Nanobody variants against a bacterial YdhG-like domain-containing protein

Target sequence: MSAPKFHSVEDYLATLEPVKASTVKSIIDFTLAEFPGLEAKIAWNVPTIHRKGQYVAGLAAYKRHLTFSPWSIWVMEDFKDRLQGFVVFKNCFQIPVDWELDKDLVRDLVRARLAELE

Starting nanobody, numbered sequentially along the chain: QVQLVESGGGMVQPGGSLRLSCAASGFTFGYARMHWVRRAPGKGPEWVSTIRYNGTPLYYADSVKGRFTISRDNAKNTLYLQMNSLKPEDTALYYCAKANNEDAIFDNVKYYWGQGTQVTVSS

Here is the predicted structure of the unmutated complex.
């Protein structure tokens, strides 16, 4: 069965198992608190953090993992050493559904993406 | 506004050395990937080297490997290119470059450049 079309981050989170919803929400809440001027919306049918329509990060929940994307293949390449220990793809990496938030990693990934948009 | 100002060019004999500097402002330099690019007379741009935000080199052109070293000082917002064992074919206008990469997933990149610094290697 295909996922429904989501119209808000709240609606997306409401469809998730509690542990996944909590982890995704914690990452979003931290990022928005750390970087005033960022907002979260649905884009590509998943939570997407943006600055005035410029995409900064994306989060998605799957059956056995979550993904975090800093919206940049260059940021993924540049952070390769810090992403050792994760399952890494060209534009995102997988995180456990109950991931213990690594605030420094998330902050630095978002800062690197924002530097591309400056 | 992004500003990049290259310096340190000049005339040097083959086998000599030069150190190029690039003063950066108007963006968060310490989190940006940075590049050196050169244009030899009558030729298009050639990417010489790329460095990650943390100072780890990512790329060198085959023609400069072992002779050139890219580095950065994030506290001073400065990018460097140490050029050793210079050859006449290294003669070019050297530019410091920073990408504006709004659509980074699709690799659609626009570059900011400085005015360049001239390097001339001749006998």
């Amino acid at each position: 069965m295909s996922a429904p079309k989501f119209h808000s981050v709240e609606d997306y989170l409401a469809t998730l198992e509690p542990v996944k919803a909590s982890t995704v929400k914690s990452i979003i809440d931290f990022t928005l608190a750390e970087f005033p001027g960022l907002e979260a919306k649905i884009a590509w049918n998943v939570p997407t953090i943006h600055r005035k329509g410029q995409y900064v990060a994306g989060l998605a929940a799957y059956k056995r993992h979550l993904t975090f994307s800093p919206w940049s293949i260059w940021v993924m390449e540049d952070f390769k050493d810090r992403l050792q220990g994760f399952v890494v793809f060209k534009n995102c990496f997988q995180i456990p559904v109950d991931w213990e938030l690594d605030k420094d990693l998330v902050r630095d990934l978002v800062r690197a993406r924002l530097a591309e948009l400056e | 506004q992004v500003q990049l100002v290259e310096s340190g060019g000049g005339m040097v004999q083959p086998g000599g050395s030069l150190r190029l500097s690039c003063a950066a402002s108007g963006f968060t330099f310490g989190y940006a990937r940075m590049h050196w690019v050169r244009r030899a007379p009558g030729k298009g741009p050639e990417w010489v080297s790329t460095i990650r935000y943390n100072g780890t080199p990512l790329y060198y052109a085959d023609s400069v490997k072992g002779r050139f070293t890219i580095s950065r000082d994030n506290a001073k917002n400065t990018l460097y290119l140490q050029m050793n064992s210079l050859k006449p074919e290294d003669t070019a206008l050297y530019y410091c470059a920073k990408a504006n990469n709004e659509d980074a997933i699709f690799d659609n990149v626009k570059y900011y450049w400085g005015q360049g610094t001239q390097v001339t290697v001749s006998s």

All structures and binding effects here, however believable, are computed rather than measured.

1. What would you expect from swapping the binder's Arg52 to Lys, Tyr53 to Leu and Tyr112 to Leu? In the starting design, our first reference, Arg52 and Tyr53 in CDR2 engage target Glu77, Asp78, Phe79 and Arg82, while Tyr112 in CDR3 grazes target Glu118. Expect much weaker binding. The mutant has no reliable pose to inspect, though disrupted CDR2 contacts are a plausible cause.

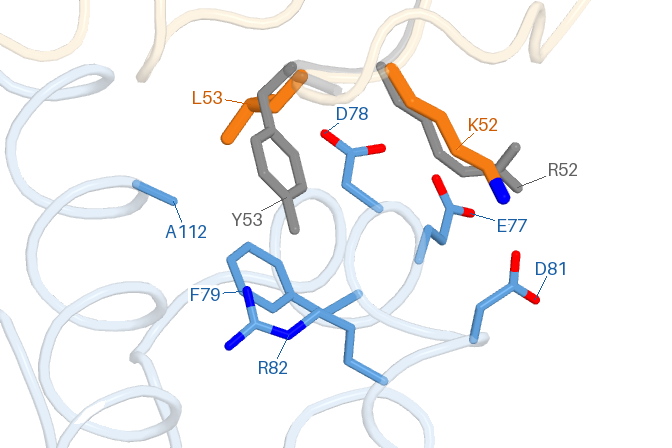
Tyr53 to Leu and Arg52 to Lys are overlaid on the reference pose, with old side chains gray, new ones orange, and target residues including Glu77, Asp78 and Arg82 blue. Here and below, any dashes link polar atoms that lie close in one sampled model; the text counts only contacts that most of the models share.

2. Does binding go up, down or stay flat with Phe27 to Leu in CDR1 and Tyr112 to Phe? Both old residues only brush target Glu118. Sharply up, by prediction, and this mutant becomes the reference. The replacements still hardly reach the target, but new hydrogen bonds link binder Arg52 and Asn100 to the backbones of target Asp78 and Glu118, and binder Asn101 to target Glu116. Binder Tyr111 eases off target Trp74. The benefit may be indirect, through how the loops settle.

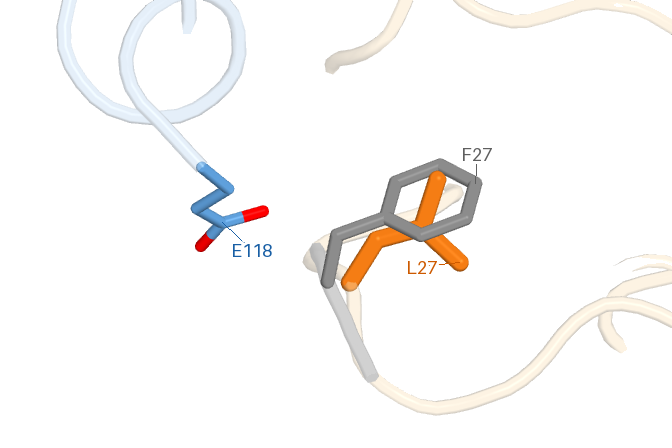
Phe27 to Leu appears beside target Glu118.

3. What do Thr28 to Leu, Tyr31 to Phe and Ala104 to Met do to affinity? In CDR1, Thr28 hydrogen-bonds to target Glu118, and Tyr31 to target Asp108 and Arg111; Ala104 in CDR3 rests on target Ser72. They lower predicted affinity, so the reference stays. Met104 reaches target Trp71 and Asn91, but the CDR1 side-chain hydrogen bonds vanish, as do binder Arg52's bonds to the target backbone. Hydrophobic packing seems a poor substitute for hydroxyls beside these charged residues.

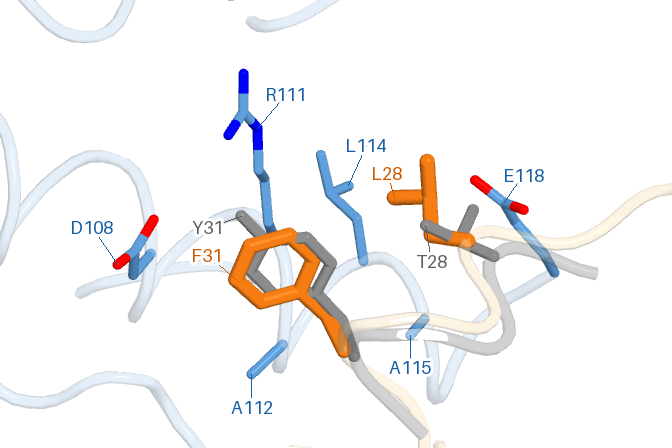
Tyr31 to Phe and Thr28 to Leu appear with target Asp108, Arg111 and Glu118.

4. Would Arg33 to Tyr with Tyr111 to Ala push affinity up or down? Arg33 in CDR1 lies against target Trp74 and forms salt bridges with Glu77 and Asp78; Tyr111 only skims that tryptophan. Far down, the prediction says, and both swaps are dropped. No dependable pose emerges, but a neutral tyrosine cannot form salt bridges, which may explain the fall.

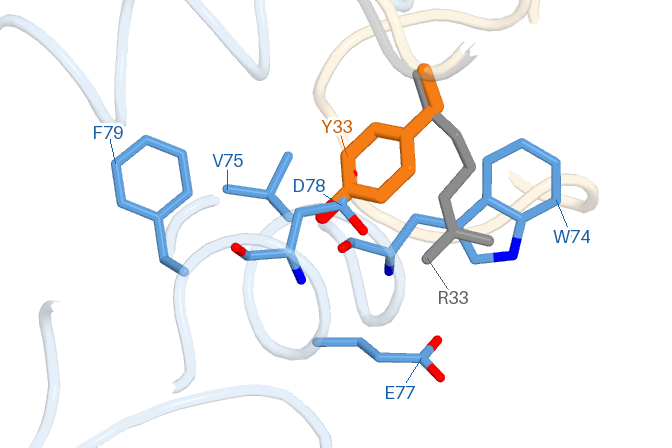
Arg33 to Tyr is overlaid on the reference pose near target Trp74, Glu77 and Asp78.

5. Is Tyr31 to Trp plus Tyr53 to Val a neutral change? Tyr31 sits against target Asp108, Arg111 and Ala112, while Tyr53 covers target Asp78 and Phe79 and hydrogen-bonds to Arg82. No, it is predicted to be very harmful, and the reference holds. The binder's placement is uncertain, so the missing tyrosine hydroxyls are only suspects.

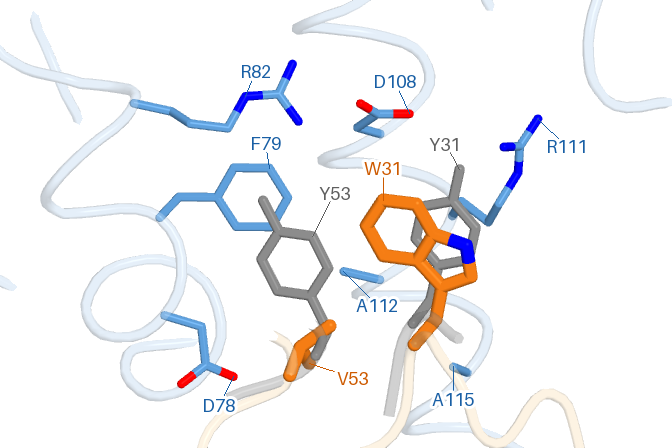
Tyr31 to Trp and Tyr53 to Val appear with target Phe79, Arg82, Asp108 and Arg111.

6. What should we expect from Leu27 to Lys, Tyr31 to Trp and Leu58 to Arg? Leu27 grazes target Glu118, Tyr31 bonds to target Asp108 and Arg111, and Leu58 in CDR2 leans on target Glu77. Expect far weaker binding; none is kept. Again there is no trustworthy pose. Trp31 recurs from the previous mutant and may be too bulky, but neither mutant isolates it.

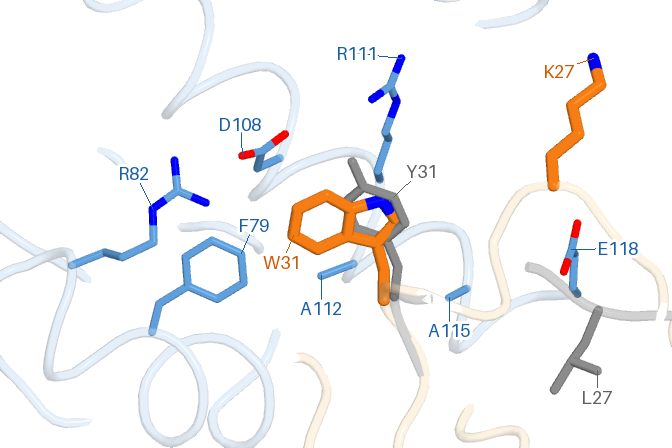
Tyr31 to Trp and Leu27 to Lys appear with target Asp108, Arg111 and Glu118.

7. Up, down or flat for Tyr53 to His and Ala104 to Ser? Tyr53 contacts target Asp78, Phe79 and Arg82, and Ala104 touches target Ser72. Predicted binding goes steeply down, leaving the reference in place. Both replacements keep their packing, but His53 lacks the bond to target Arg82, and binder Arg52 and Leu58 lose contacts too. The shorter ring probably anchors CDR2 less well.

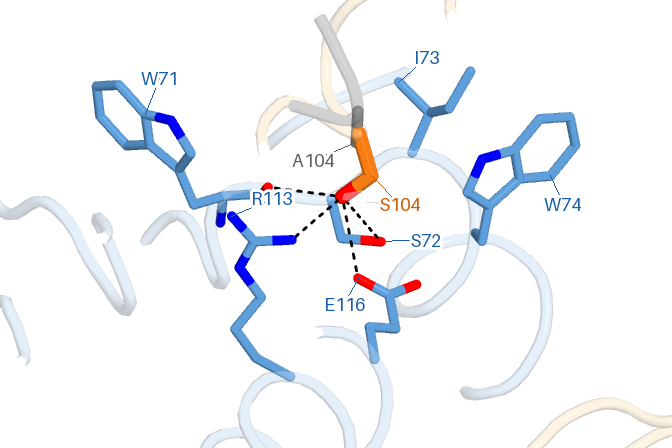
Ala104 to Ser appears with target Trp71, Ser72 and Ile73.

8. What happens to affinity with Asn100 to Thr, Ala104 to Met and Ile105 to Asn, all in CDR3? Asn100 bonds to the target backbone at Leu117 and Glu118, Ala104 meets target Ser72, and Ile105 has no steady partner. Predicted affinity rises, making this the reference. Thr100 bonds to the backbone of target Glu116 and Glu118. Met104 nestles against target Trp71 and Asn91 and pairs backbones with Ile73, while binder Phe106 settles onto target Ile73 and Trp74. Methionine's reach may help, though it also appears in mutant 3, so credit belongs to the combination.

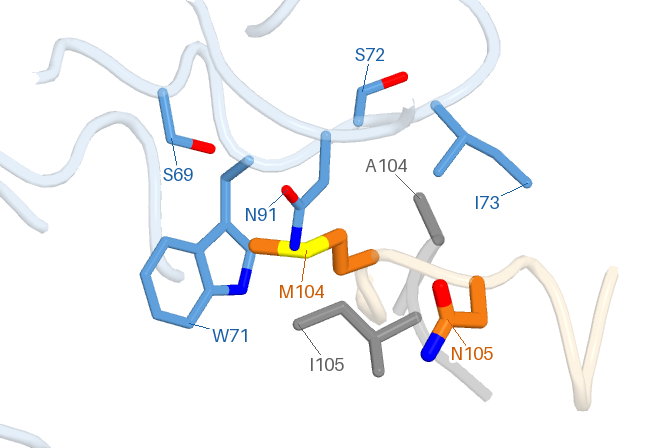
Ala104 to Met and Ile105 to Asn appear with target Trp71, Ile73 and Asn91.

9. Which way do Arg33 to Leu and Asp103 to Asn push affinity? Arg33 bridges to target Glu77 and Asp78, while Asp103 in CDR3 just brushes target Trp71 and Arg113. Far down, as computed, so neither carries forward. The pose is unresolved, but as in mutant 4, removing the positive charge facing those acids is a likely cause.

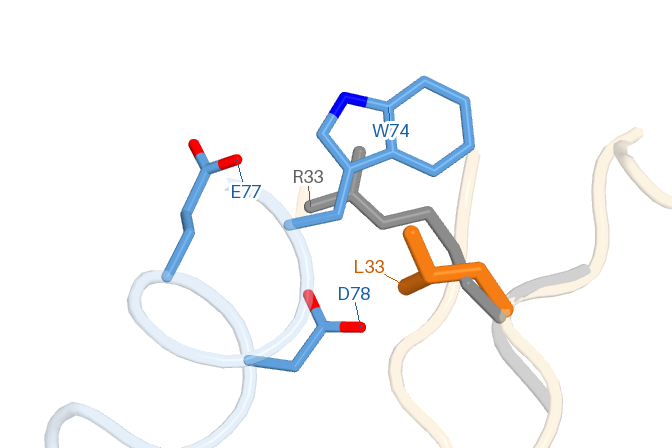
Arg33 to Leu is overlaid on the reference pose beside target Trp74, Glu77 and Asp78.

10. Is Phe106 to Gly neutral for binding? This CDR3 ring lies against target Ser72, Ile73, Trp74 and Glu116. No, it is predicted to help, and the mutant becomes the reference. Gly106 makes no lasting contact, but binder Asn101 gains packing with target Trp74 and a hydrogen bond to Glu116. Binder Thr100 trades a backbone bond for packing, and Glu102 loses some contacts. Removing the ring perhaps lets the loop seat more comfortably.

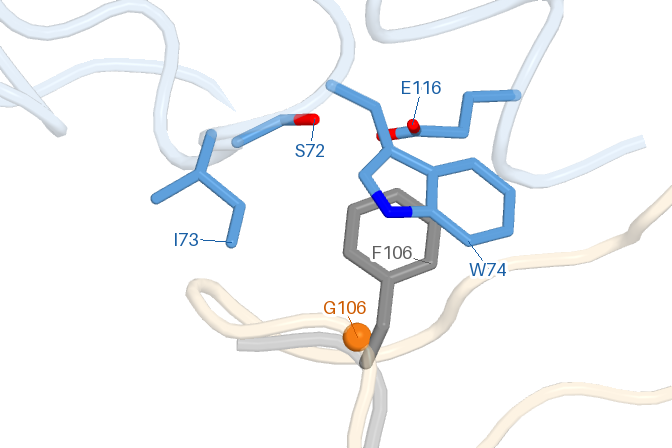
Phe106 to Gly appears with target Ser72, Ile73, Trp74 and Glu116.

11. What would you expect of Arg52 to Tyr with Ala99 to Val? Arg52 bonds to the backbone of target Glu77 and Asp78, and Ala99 in CDR3 touches target Trp74. Expect much weaker binding, with the reference unchanged. Val99 keeps its contact, but Tyr52 bonds to the Glu77 side chain instead, and binder Tyr53 lets go of target Arg82. A rigid, neutral ring may displace CDR2 from this acidic helix.

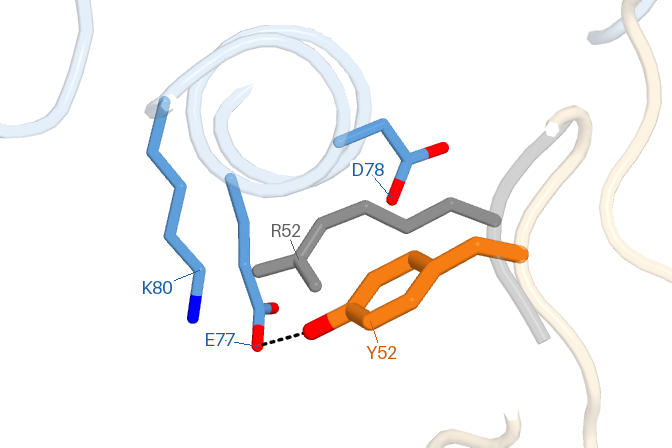
Arg52 to Tyr appears with target Glu77, Asp78 and Lys80.

12. Up, down or flat for Lys98 to Phe, Asn101 to His and Glu102 to Asn in CDR3? Lys98 bonds to the backbone of target Ala115 and Glu118, Asn101 contacts target Trp74, Arg113 and Glu116, and Glu102's backbone bonds to that same arginine. Down, by prediction, so the reference stays. His101 preserves its contacts and Asn102 adds a bond to target Gln54, but Phe98 only grazes target Ala115, and binder Thr28 loses its bonds to Glu118. Losing lysine's amine probably loosens the hold on the target's tail.

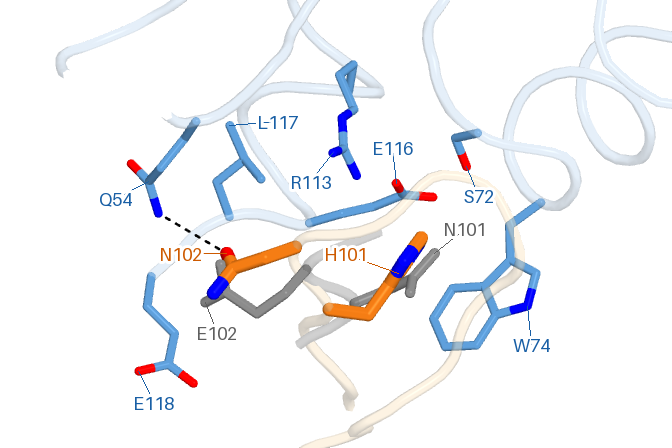
Asn101 to His and Glu102 to Asn appear with target Gln54, Arg113 and Glu116.

13. What does Arg52 to His alone do to affinity? The arginine holds the backbone of target Glu77 and Asp78. It lowers modelled affinity greatly and is not kept. His52 retains only the Asp78 contacts, while binder Tyr53 loses target Arg82 and binder Leu58 leaves target Glu77. Arginine's long, forked, charged side chain appears to support the whole patch, consistent with the lysine and tyrosine mutants.

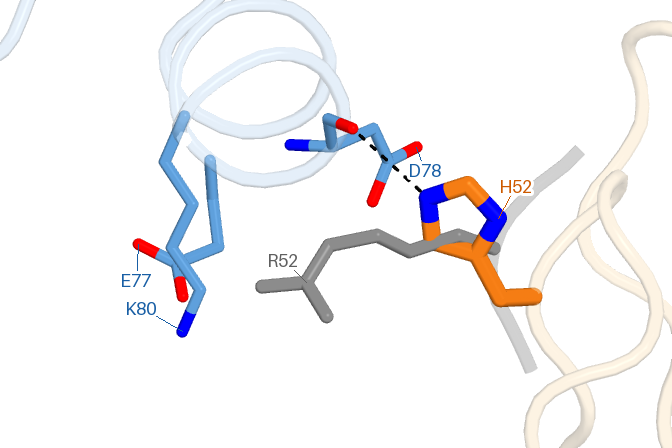
Arg52 to His appears beside target Glu77, Asp78 and Lys80.

14. Do you think Asn101 to Asp pushes affinity up or down? Asn101 touches target Trp74, and its side chain hydrogen-bonds to target Glu116. Down, in the prediction, and the reference holds. Asp101 keeps the backbone bonds but loses those interactions and puts a negative charge beside Glu116, so repulsion is the likely reason.

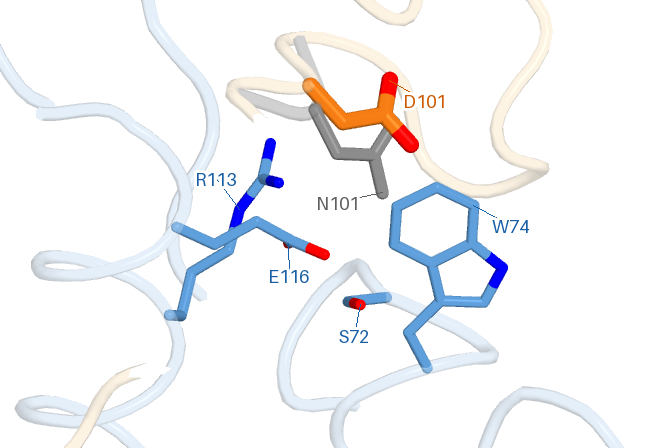
Asn101 to Asp appears with target Trp74, Arg113 and Glu116.

15. Is Tyr53 to Ile a neutral swap? The tyrosine spans target Asp78 and Phe79 and bonds to Arg82. No, predicted binding suffers badly, and the swap is dropped. Ile53 touches only Phe79. Binder Arg52 gives up its bonds to the target backbone and takes over the Glu77 salt bridge from binder Arg33. As the other mutants here suggest, this position seems to need both ring and hydroxyl.

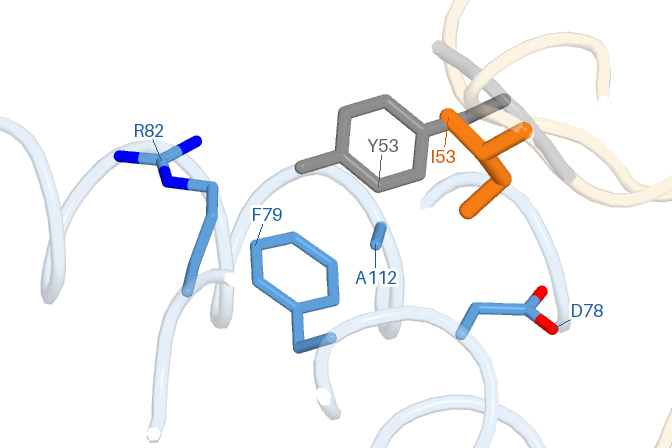
Tyr53 to Ile appears with target Asp78, Phe79 and Arg82.

The best design is mutant 10, which carries Phe27 to Leu, Asn100 to Thr, Ala104 to Met, Ile105 to Asn, Phe106 to Gly and Tyr112 to Phe. Its predicted binding is far better than the start's, and its interface is confidently modelled.

Final sequence: QVQLVESGGGMVQPGGSLRLSCAASGLTFGYARMHWVRRAPGKGPEWVSTIRYNGTPLYYADSVKGRFTISRDNAKNTLYLQMNSLKPEDTALYYCAKATNEDMNGDNVKYFWGQGTQVTVSS

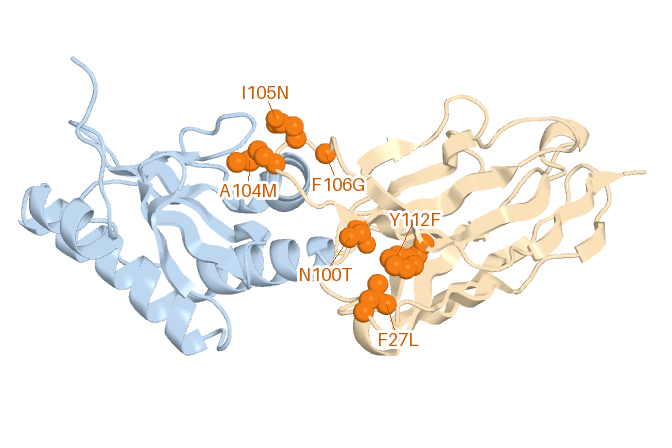
The final complex shows the target pale blue, the binder pale orange, and side chains that differ from the start as orange spheres.

The predictions favor a binder that meets the target's acidic Glu77 and Asp78 with arginines at 33 and 52, and reaches target Phe79 and Arg82 with tyrosine at 53. Single swaps support Arg52 and Tyr53, while the case for Arg33 rests on combinations. Along the target's last helix and tail, they favor hydrogen-bonding side chains: an uncharged one such as Asn at 101 and, less certainly, Thr28, Tyr31 and Lys98.

Around target Trp71 to Trp74, they prefer glycine to phenylalanine at binder position 106, in a loop carrying Thr100, Met104 and Asn105. Leu27 and Phe112 are favored as a pair at the rim. They argue against shortening Arg52 or Tyr53, neutralizing Arg33, trading polar anchors for hydrophobic bulk, or placing an acid beside target Glu116.